Sequence changes in a minibinder against a DUF1857 domain-containing protein

The target was a DUF1857 domain-containing protein from Microvirgula.

Target sequence: MQYEHLIEVNDPNNPMLTQLTRQQLWRGLIHRIEAPGEFLPGVEAVTLVSRSDVHIERVMQLGALGVHDRIDLEHEQRLHYHTRAGSNHLGGELVVTIEEPDEGHLFVRFRYDTPVADLPEDGVDYVGYLKAAYRKMDAEAIGLIRELAATDRLDGPAA

Starting binder sequence: RRRRRERFEEFFEIFRDLYRHLRRAYRRRGGRLTARQRRMAMMIFNQVFYLDPEEVEEFFEEFER

Structure prediction before any mutation:
């Protein structure tokens, strides 16, 4: 199952929203990787198994569940998650791209490739609900990143 | 260290429309969710919000009440 959606982060014509720099947005997206417990309830521990300027290998611990991924980094441009399948989750890929069609007008595009199979024939739109869940989670993450920026938590050195 | 009830409430709030849809389908059919339906619902929730096996069971117990 392939799905993408776009979230407007900045609209320079809408002064009601906290405006982020590309650097702040990037730091917020990296923070989501490094401190996922601030974004996802139930994370008990995070281990960065390895790290360089171009990748992070990560394990998130949620109770008895360990979630393993590798994230390829293109500084201030793109993140590419590769999440291993587990017994209770499908894994898959997520590409997160910062887009700036006009200066200061920032968007984030989320592109999912999720290996959905064996759908029940019961009239429930399971794929539609998965897409809605992805949109909601990503919108909440962008909202939290705006909050971090507004409280000066994203003004440190670039990751 | 997270509380079971707290995670369930957050799970419900985030996926409220999916939860309502599954609950209506369950009630309309007059029976329990099948093993395939339970598995698929779990796989969907856990793409976004990871539950351990005990929490999965509790979600479906609440769902069936």
């Amino acid at each position: 199952m392939q799905y993408e959606h776009l979230i407007e982060v900045n609209d320079p014509n809408n002064p009601m929203l906290t405006q982020l720099t590309r650097q702040q947005l990037w730091r917020g997206l990296i923070h989501r990787i490094e401190a996922p417990g601030e974004f996802l309830p139930g994370v008990e521990a995070v281990t960065l198994v390895s790290r360089s300027d171009v990748h992070i290998e990560r394990v998130m611990q949620l109770g008895a569940l360990g979630v393993h991924d590798r994230i390829d980094l293109e500084h201030e441009q793109r993140l590419h998650y590769h999440t291993r399948a587990g017994s209770n989750h499908l894994g898959g890929e997520l590409v997160v791209t910062i887009e700036e069609p006009d200066e200061g007008h920032l968007f984030v595009r989320f592109r999912y490739d999720t290996p959905v199979a064996d759908l029940p024939e019961d009239g429930v739109d399971y794929v539609g609900y998965l897409k809605a869940a992805y949109r909601k989670m990503d919108a909440e993450a962008i909202g939290l990143i705006r909050e971090l920026a507004a409280t000066d938590r994203l003004d440190g050195p670039a990751a | 260290r997270r509380r079971r009830r707290e995670r369930f409430e957050e799970f419900f709030e985030i996926f409220r429309d999916l939860y309502r849809h599954l609950r209506r389908a369950y009630r309309r059919r007059g029976g329990r969710l099948t093993a395939r339906q339970r598995r698929m619902a779990m796989m969907i929730f856990n793409q976004v919000f990871y539950l351990d096996p005990e929490e999965v069971e509790e979600f479906f117990e609440e769902f069936e009440r």

All structures and outcomes described here were computed, and none was measured in the laboratory.

E10H, in the binder's first helix, gave higher predicted affinity than the starting design. The glutamate had rested against target P41. The histidine kept that contact, reached target M137 and formed a hydrogen bond with target E140. A ring that can donate a hydrogen bond probably suited this acidic neighbor better than a second carboxylate did. Elsewhere, binder R36 gained a salt bridge to target E121. This variant became the reference, the best design so far and the basis for further changes.

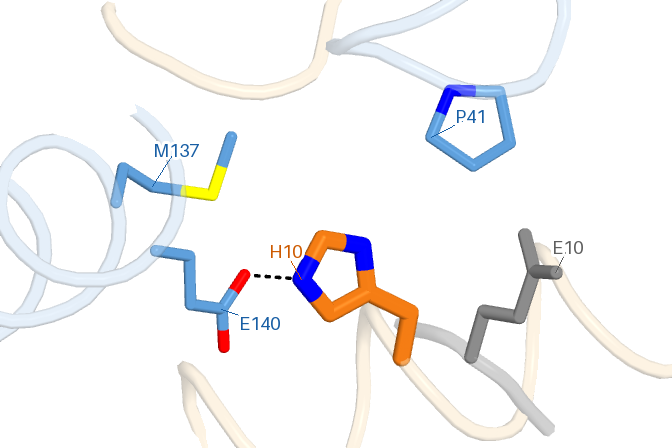
E10H beside target P41, M137 and E140, with the old side chain in gray, the new one in orange and target residues in blue. Each close-up shows one of several predicted models, with close polar atoms joined by dashes; the text counts only contacts that most of the models share.

With L18F, also in the first helix, the binder underperformed the reference in silico. The leucine had lain against target Y126 and Y129, and the phenylalanine added V124. However, the binder shifted, and its R7 lost its hold on target P41 and G42. The larger ring may have been accommodated only at the expense of that distant anchor. L18 was retained.

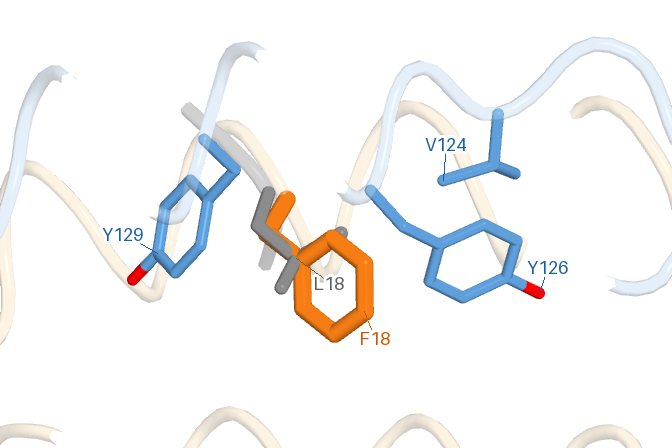
L18F with target V124, Y126 and Y129.

R36K, in the second helix, left predicted affinity about the same. The arginine's salt bridge to target E121 disappeared, and the lysine only grazed target D122. That particular ion pair therefore seemed dispensable, at least while a positive charge remained near the acidic loop. The change was not adopted.

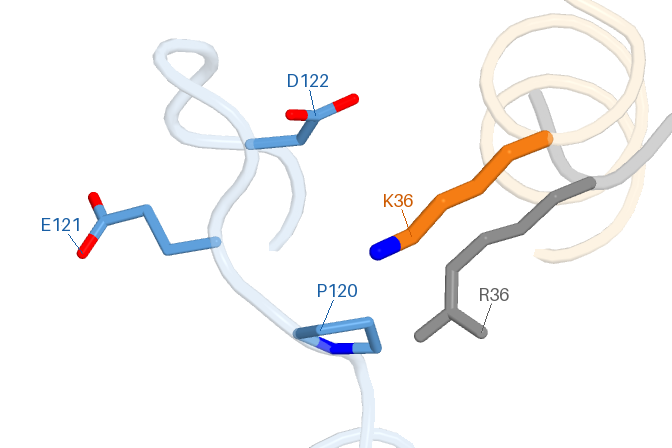
R36K with target P120, E121 and D122.

Predicted affinity was lower for Y50R, in the loop after the second helix. The tyrosine had sat among target L40, L62, V67 and H89. The arginine exchanged L40 for L65, and binder H10 lost contact with target M137. A flexible, charged side chain was probably a poorer match than an aromatic ring for this largely nonpolar patch. The reference was unchanged.

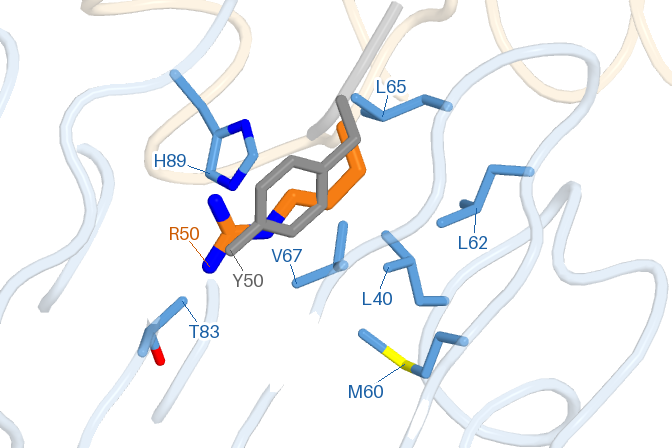
Y50R among target L40, L62, L65, V67 and H89.

M43Q, in the second helix, performed on a par with the reference in silico. Methionine and glutamine both leaned on target L90, suggesting that a polar side chain of similar length could supply this contact equally well. The methionine stayed.

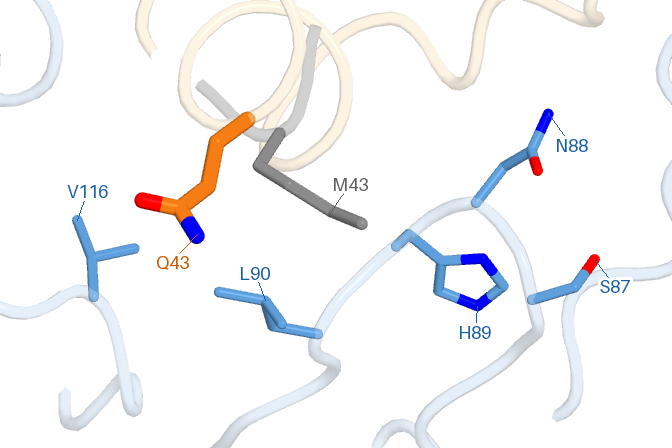
M43Q near target H89, L90 and V116.

Shortening a side chain one turn further along, with Q47N, lowered predicted affinity. The glutamine had made hydrogen bonds to the backbone of target L90 and G91 while nestling against L90, V116 and L130. Asparagine carries the same amide but is one methylene shorter, and it lost those bonds and only brushed its surroundings. Reach appeared to be what mattered, and Q47 was kept.

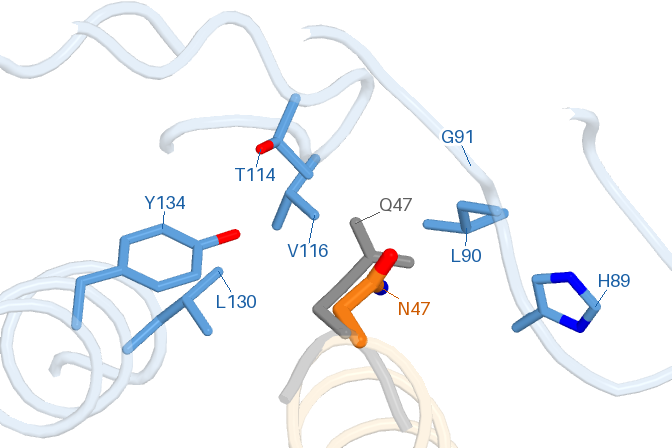
Q47N with target L90, G91, T114, V116, L130 and Y134.

The L51F variant, altered in the loop after the second helix, underperformed in silico and was set aside. Both side chains made only marginal contact with target L65. Far away, binder R36 traded its salt bridge to target E121 for backbone hydrogen bonds to D118 and L119. These contacts offered no clear explanation for the result.

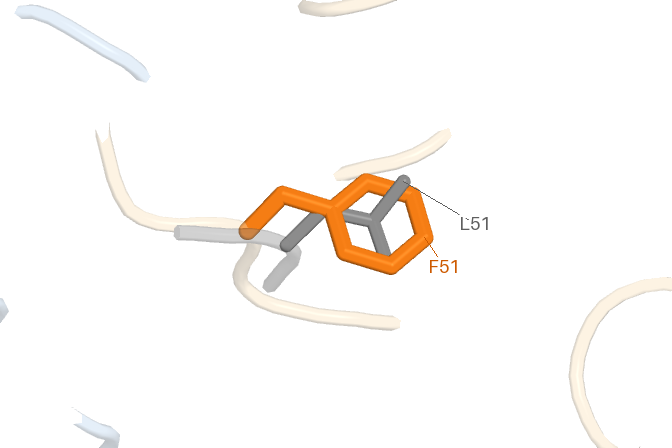
L51F, with no target residue close enough to be drawn.

F11L in the first helix and F49Y in the loop after the second were introduced together, and predicted affinity was higher. Position 11 had no persistent contact with the target before or after. F49 had touched only target L40, whereas the tyrosine also met P41 and M137, and binder D52 gained contact with target A64. The broader footprint of Y49 may have helped, but neither change was tested alone, so neither could be credited. Both entered the reference.

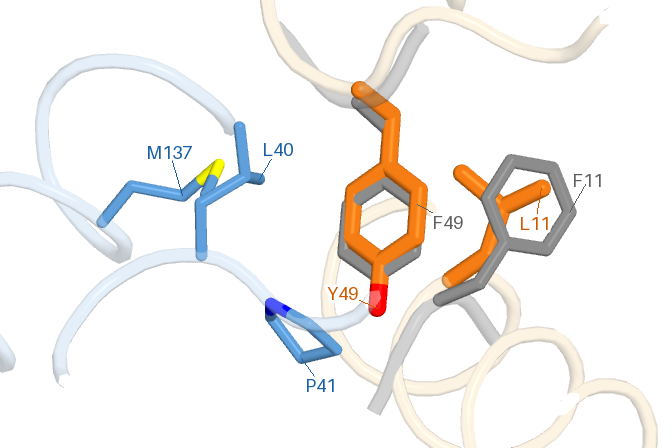
F49Y and F11L, shown with target L40, P41 and M137.

V48A, at the end of the second helix, gave much lower predicted affinity. The valine had fitted against target Y134 and M137, while the alanine touched A133 and Y134 and lost M137. The binder also moved, and its R7 and H10 gave up contacts with the target loop at P41 and G42. Valine's two methyl groups probably filled a nonpolar space that helped seat the whole binder. The change was discarded.

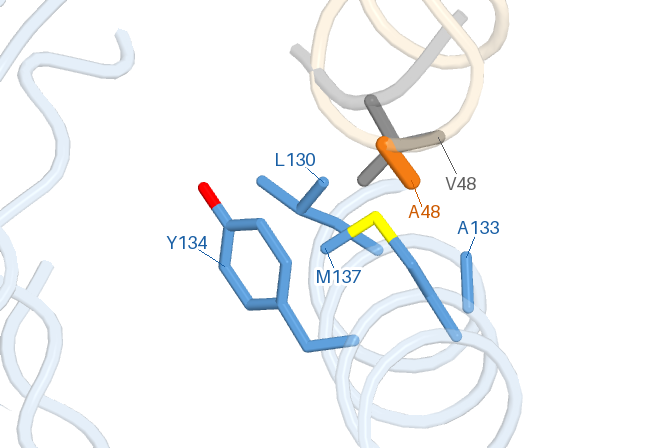
V48A with target L130, A133, Y134 and M137.

N46V, also in the second helix, underperformed the reference by a wide margin in silico. The asparagine had formed a hydrogen bond with the backbone of target N88 and rested against H89. Valine touched both residues, but its side chain cannot form hydrogen bonds. The binder was displaced, and its H10 and I14 lost hydrogen bonds to target E140 and K136, respectively. Nonpolar contact apparently could not replace the polar anchor, and N46 remained.

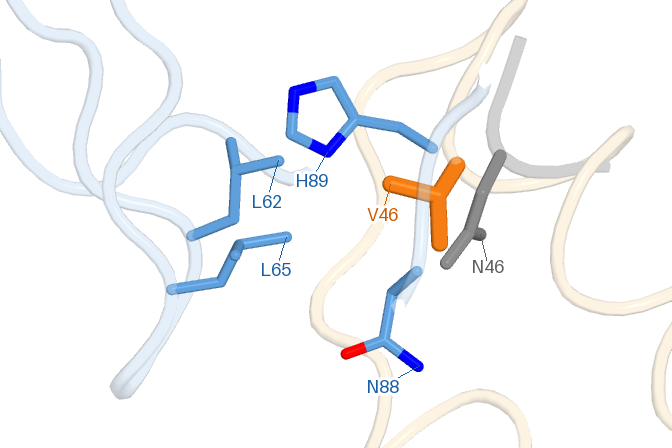
N46V with target L62, L65, N88 and H89.

At the same position, N46E also had lower predicted affinity, although the drop was smaller. The glutamate lay against target N88 without the backbone hydrogen bond or the H89 contact, and binder D52 lost its hydrogen bond to target A64. Neither valine nor a charged glutamate has a side-chain donor, so both results pointed to a need for the asparagine amide. This change was not kept either.

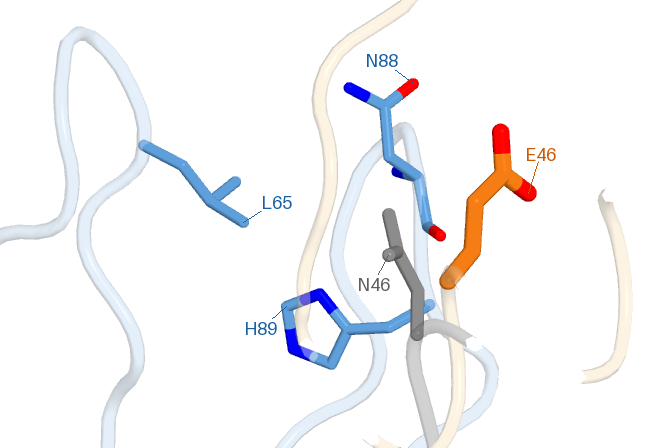
N46E with target L65, N88 and H89.

Predicted affinity was essentially unchanged by M40L, in the second helix. The methionine had touched target E121 and Y126, and the leucine kept only Y126. Nonpolar contact with that ring seemed sufficient. The reference retained M40.

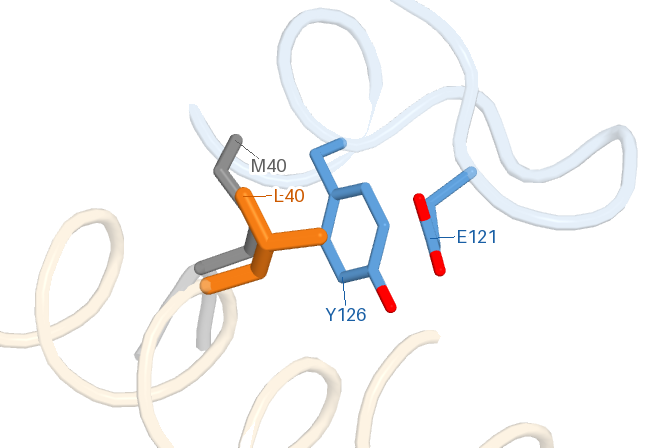
M40L with target E121 and Y126.

R29N, at the end of the first helix, outperformed the reference in silico. Neither side chain made lasting contact with the target. Elsewhere, binder F15 gained contact with target L130, binder E13 came close to the like-charged target E140, and binder N46, Y49 and Y50 each lost a contact. This mixed pattern did not explain the gain, which may have arisen indirectly through the binder's own structure or charge. The variant became the new reference.

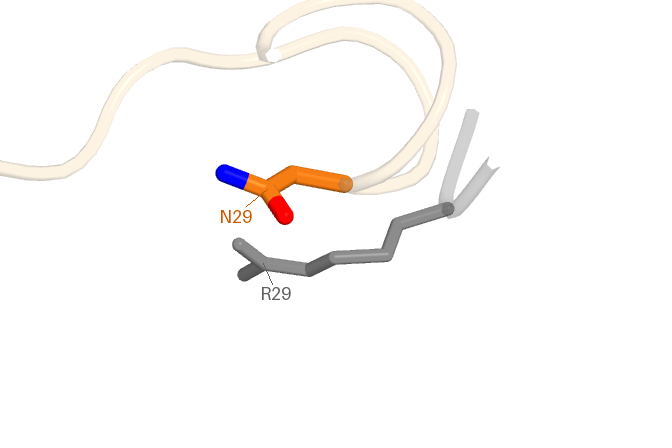
R29N, with no target residue near enough to be shown.

I14P, in the middle of the first helix, lowered predicted affinity sharply. The isoleucine had covered target A133, K136 and M137. The proline lost M137, and binder R7 came away from target P41 and G42. Proline has less reach and lacks the backbone NH needed for helical hydrogen bonding, so it probably both reduced packing and disturbed the helix. I14 was preserved.

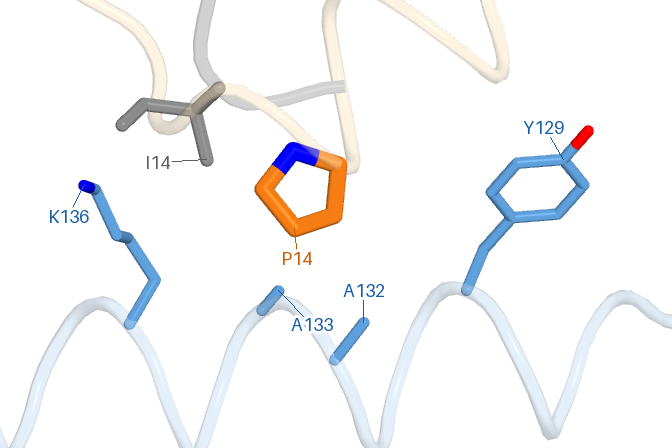
I14P with target Y129, A132, A133 and K136, the old binder laid onto the new pose.

Combining R4E, near the binder's N terminus, with V48Y gave far lower predicted affinity. Position 4 did not steadily engage the target in either form. The tyrosine kept the valine's contacts with target Y134 and M137, added L40 and formed a hydrogen bond with target R32, but neighboring binder Q47 lost its hydrogen bond to the backbone of target L90. Together with V48A, this suggested a site suited to a medium-sized side chain, although a contribution from R4E could not be excluded. Neither change was carried forward.

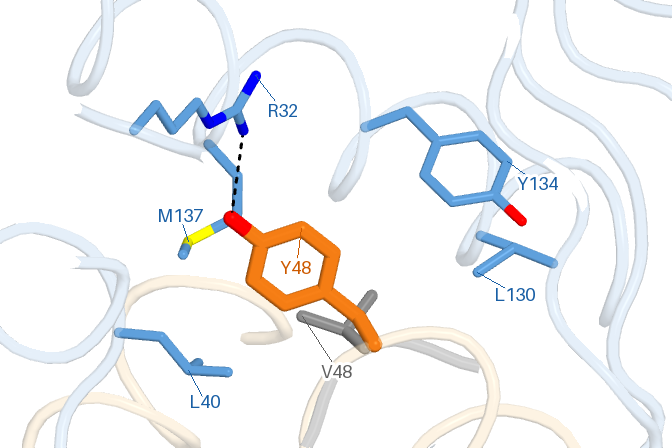
V48Y with target R32, L40, L130, Y134 and M137.

Y50F matched the reference in silico. The phenylalanine kept the tyrosine's contacts with target L62, V67 and H89 and added L40. Read alongside Y50R, this implied that the aromatic ring mattered and the hydroxyl did not. The tyrosine was left in place.

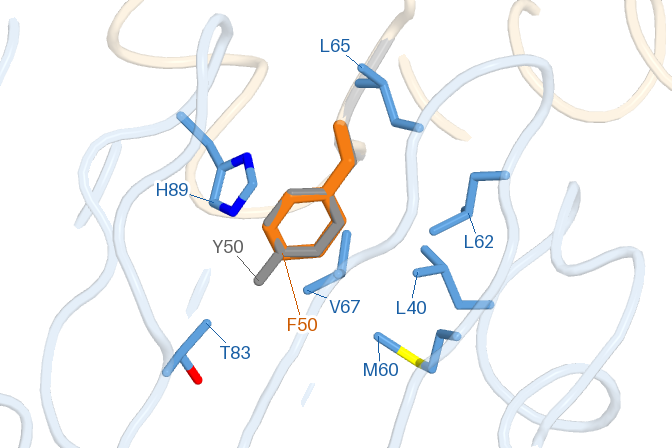
Y50F among target L40, L62, V67 and H89.

The best design overall carried E10H, F11L, R29N and F49Y. Its interface was modelled with confidence, and its predicted affinity was much higher than that of the starting design.

Final binder sequence: RRRRRERFEHLFEIFRDLYRHLRRAYRRNGGRLTARQRRMAMMIFNQVYYLDPEEVEEFFEEFER

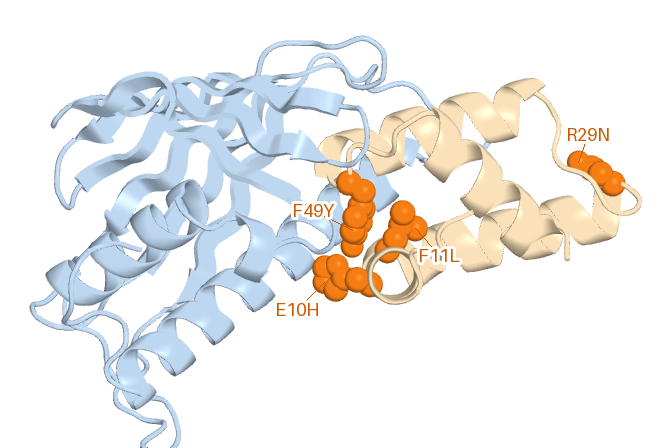
The final complex, with the target in pale blue, the binder in pale orange and side chains that differ from the start as orange spheres.

Against this target, the predictions favored a binder that covered the helix running from target Y126 to E140 with moderately sized nonpolar side chains, notably I14, L18 and V48, and tied into the target backbone with amides of the proper length, N46 to target N88 and Q47 to target L90 and G91. They also favored histidine over glutamate at binder position 10, beside target E140, and an aromatic ring at position 50, against target L62, V67 and H89. L11 and Y49 were favored as a pair, and N29 for reasons the contacts did not reveal. Binder positions 36, 40 and 43 each tolerated a similar side chain. The changes to avoid, by these predictions, were proline at 14, phenylalanine at 18 or 51, loss of the amide at 46, shortening at 47 or 48, arginine at 50 and, less certainly, a bulky ring at 48.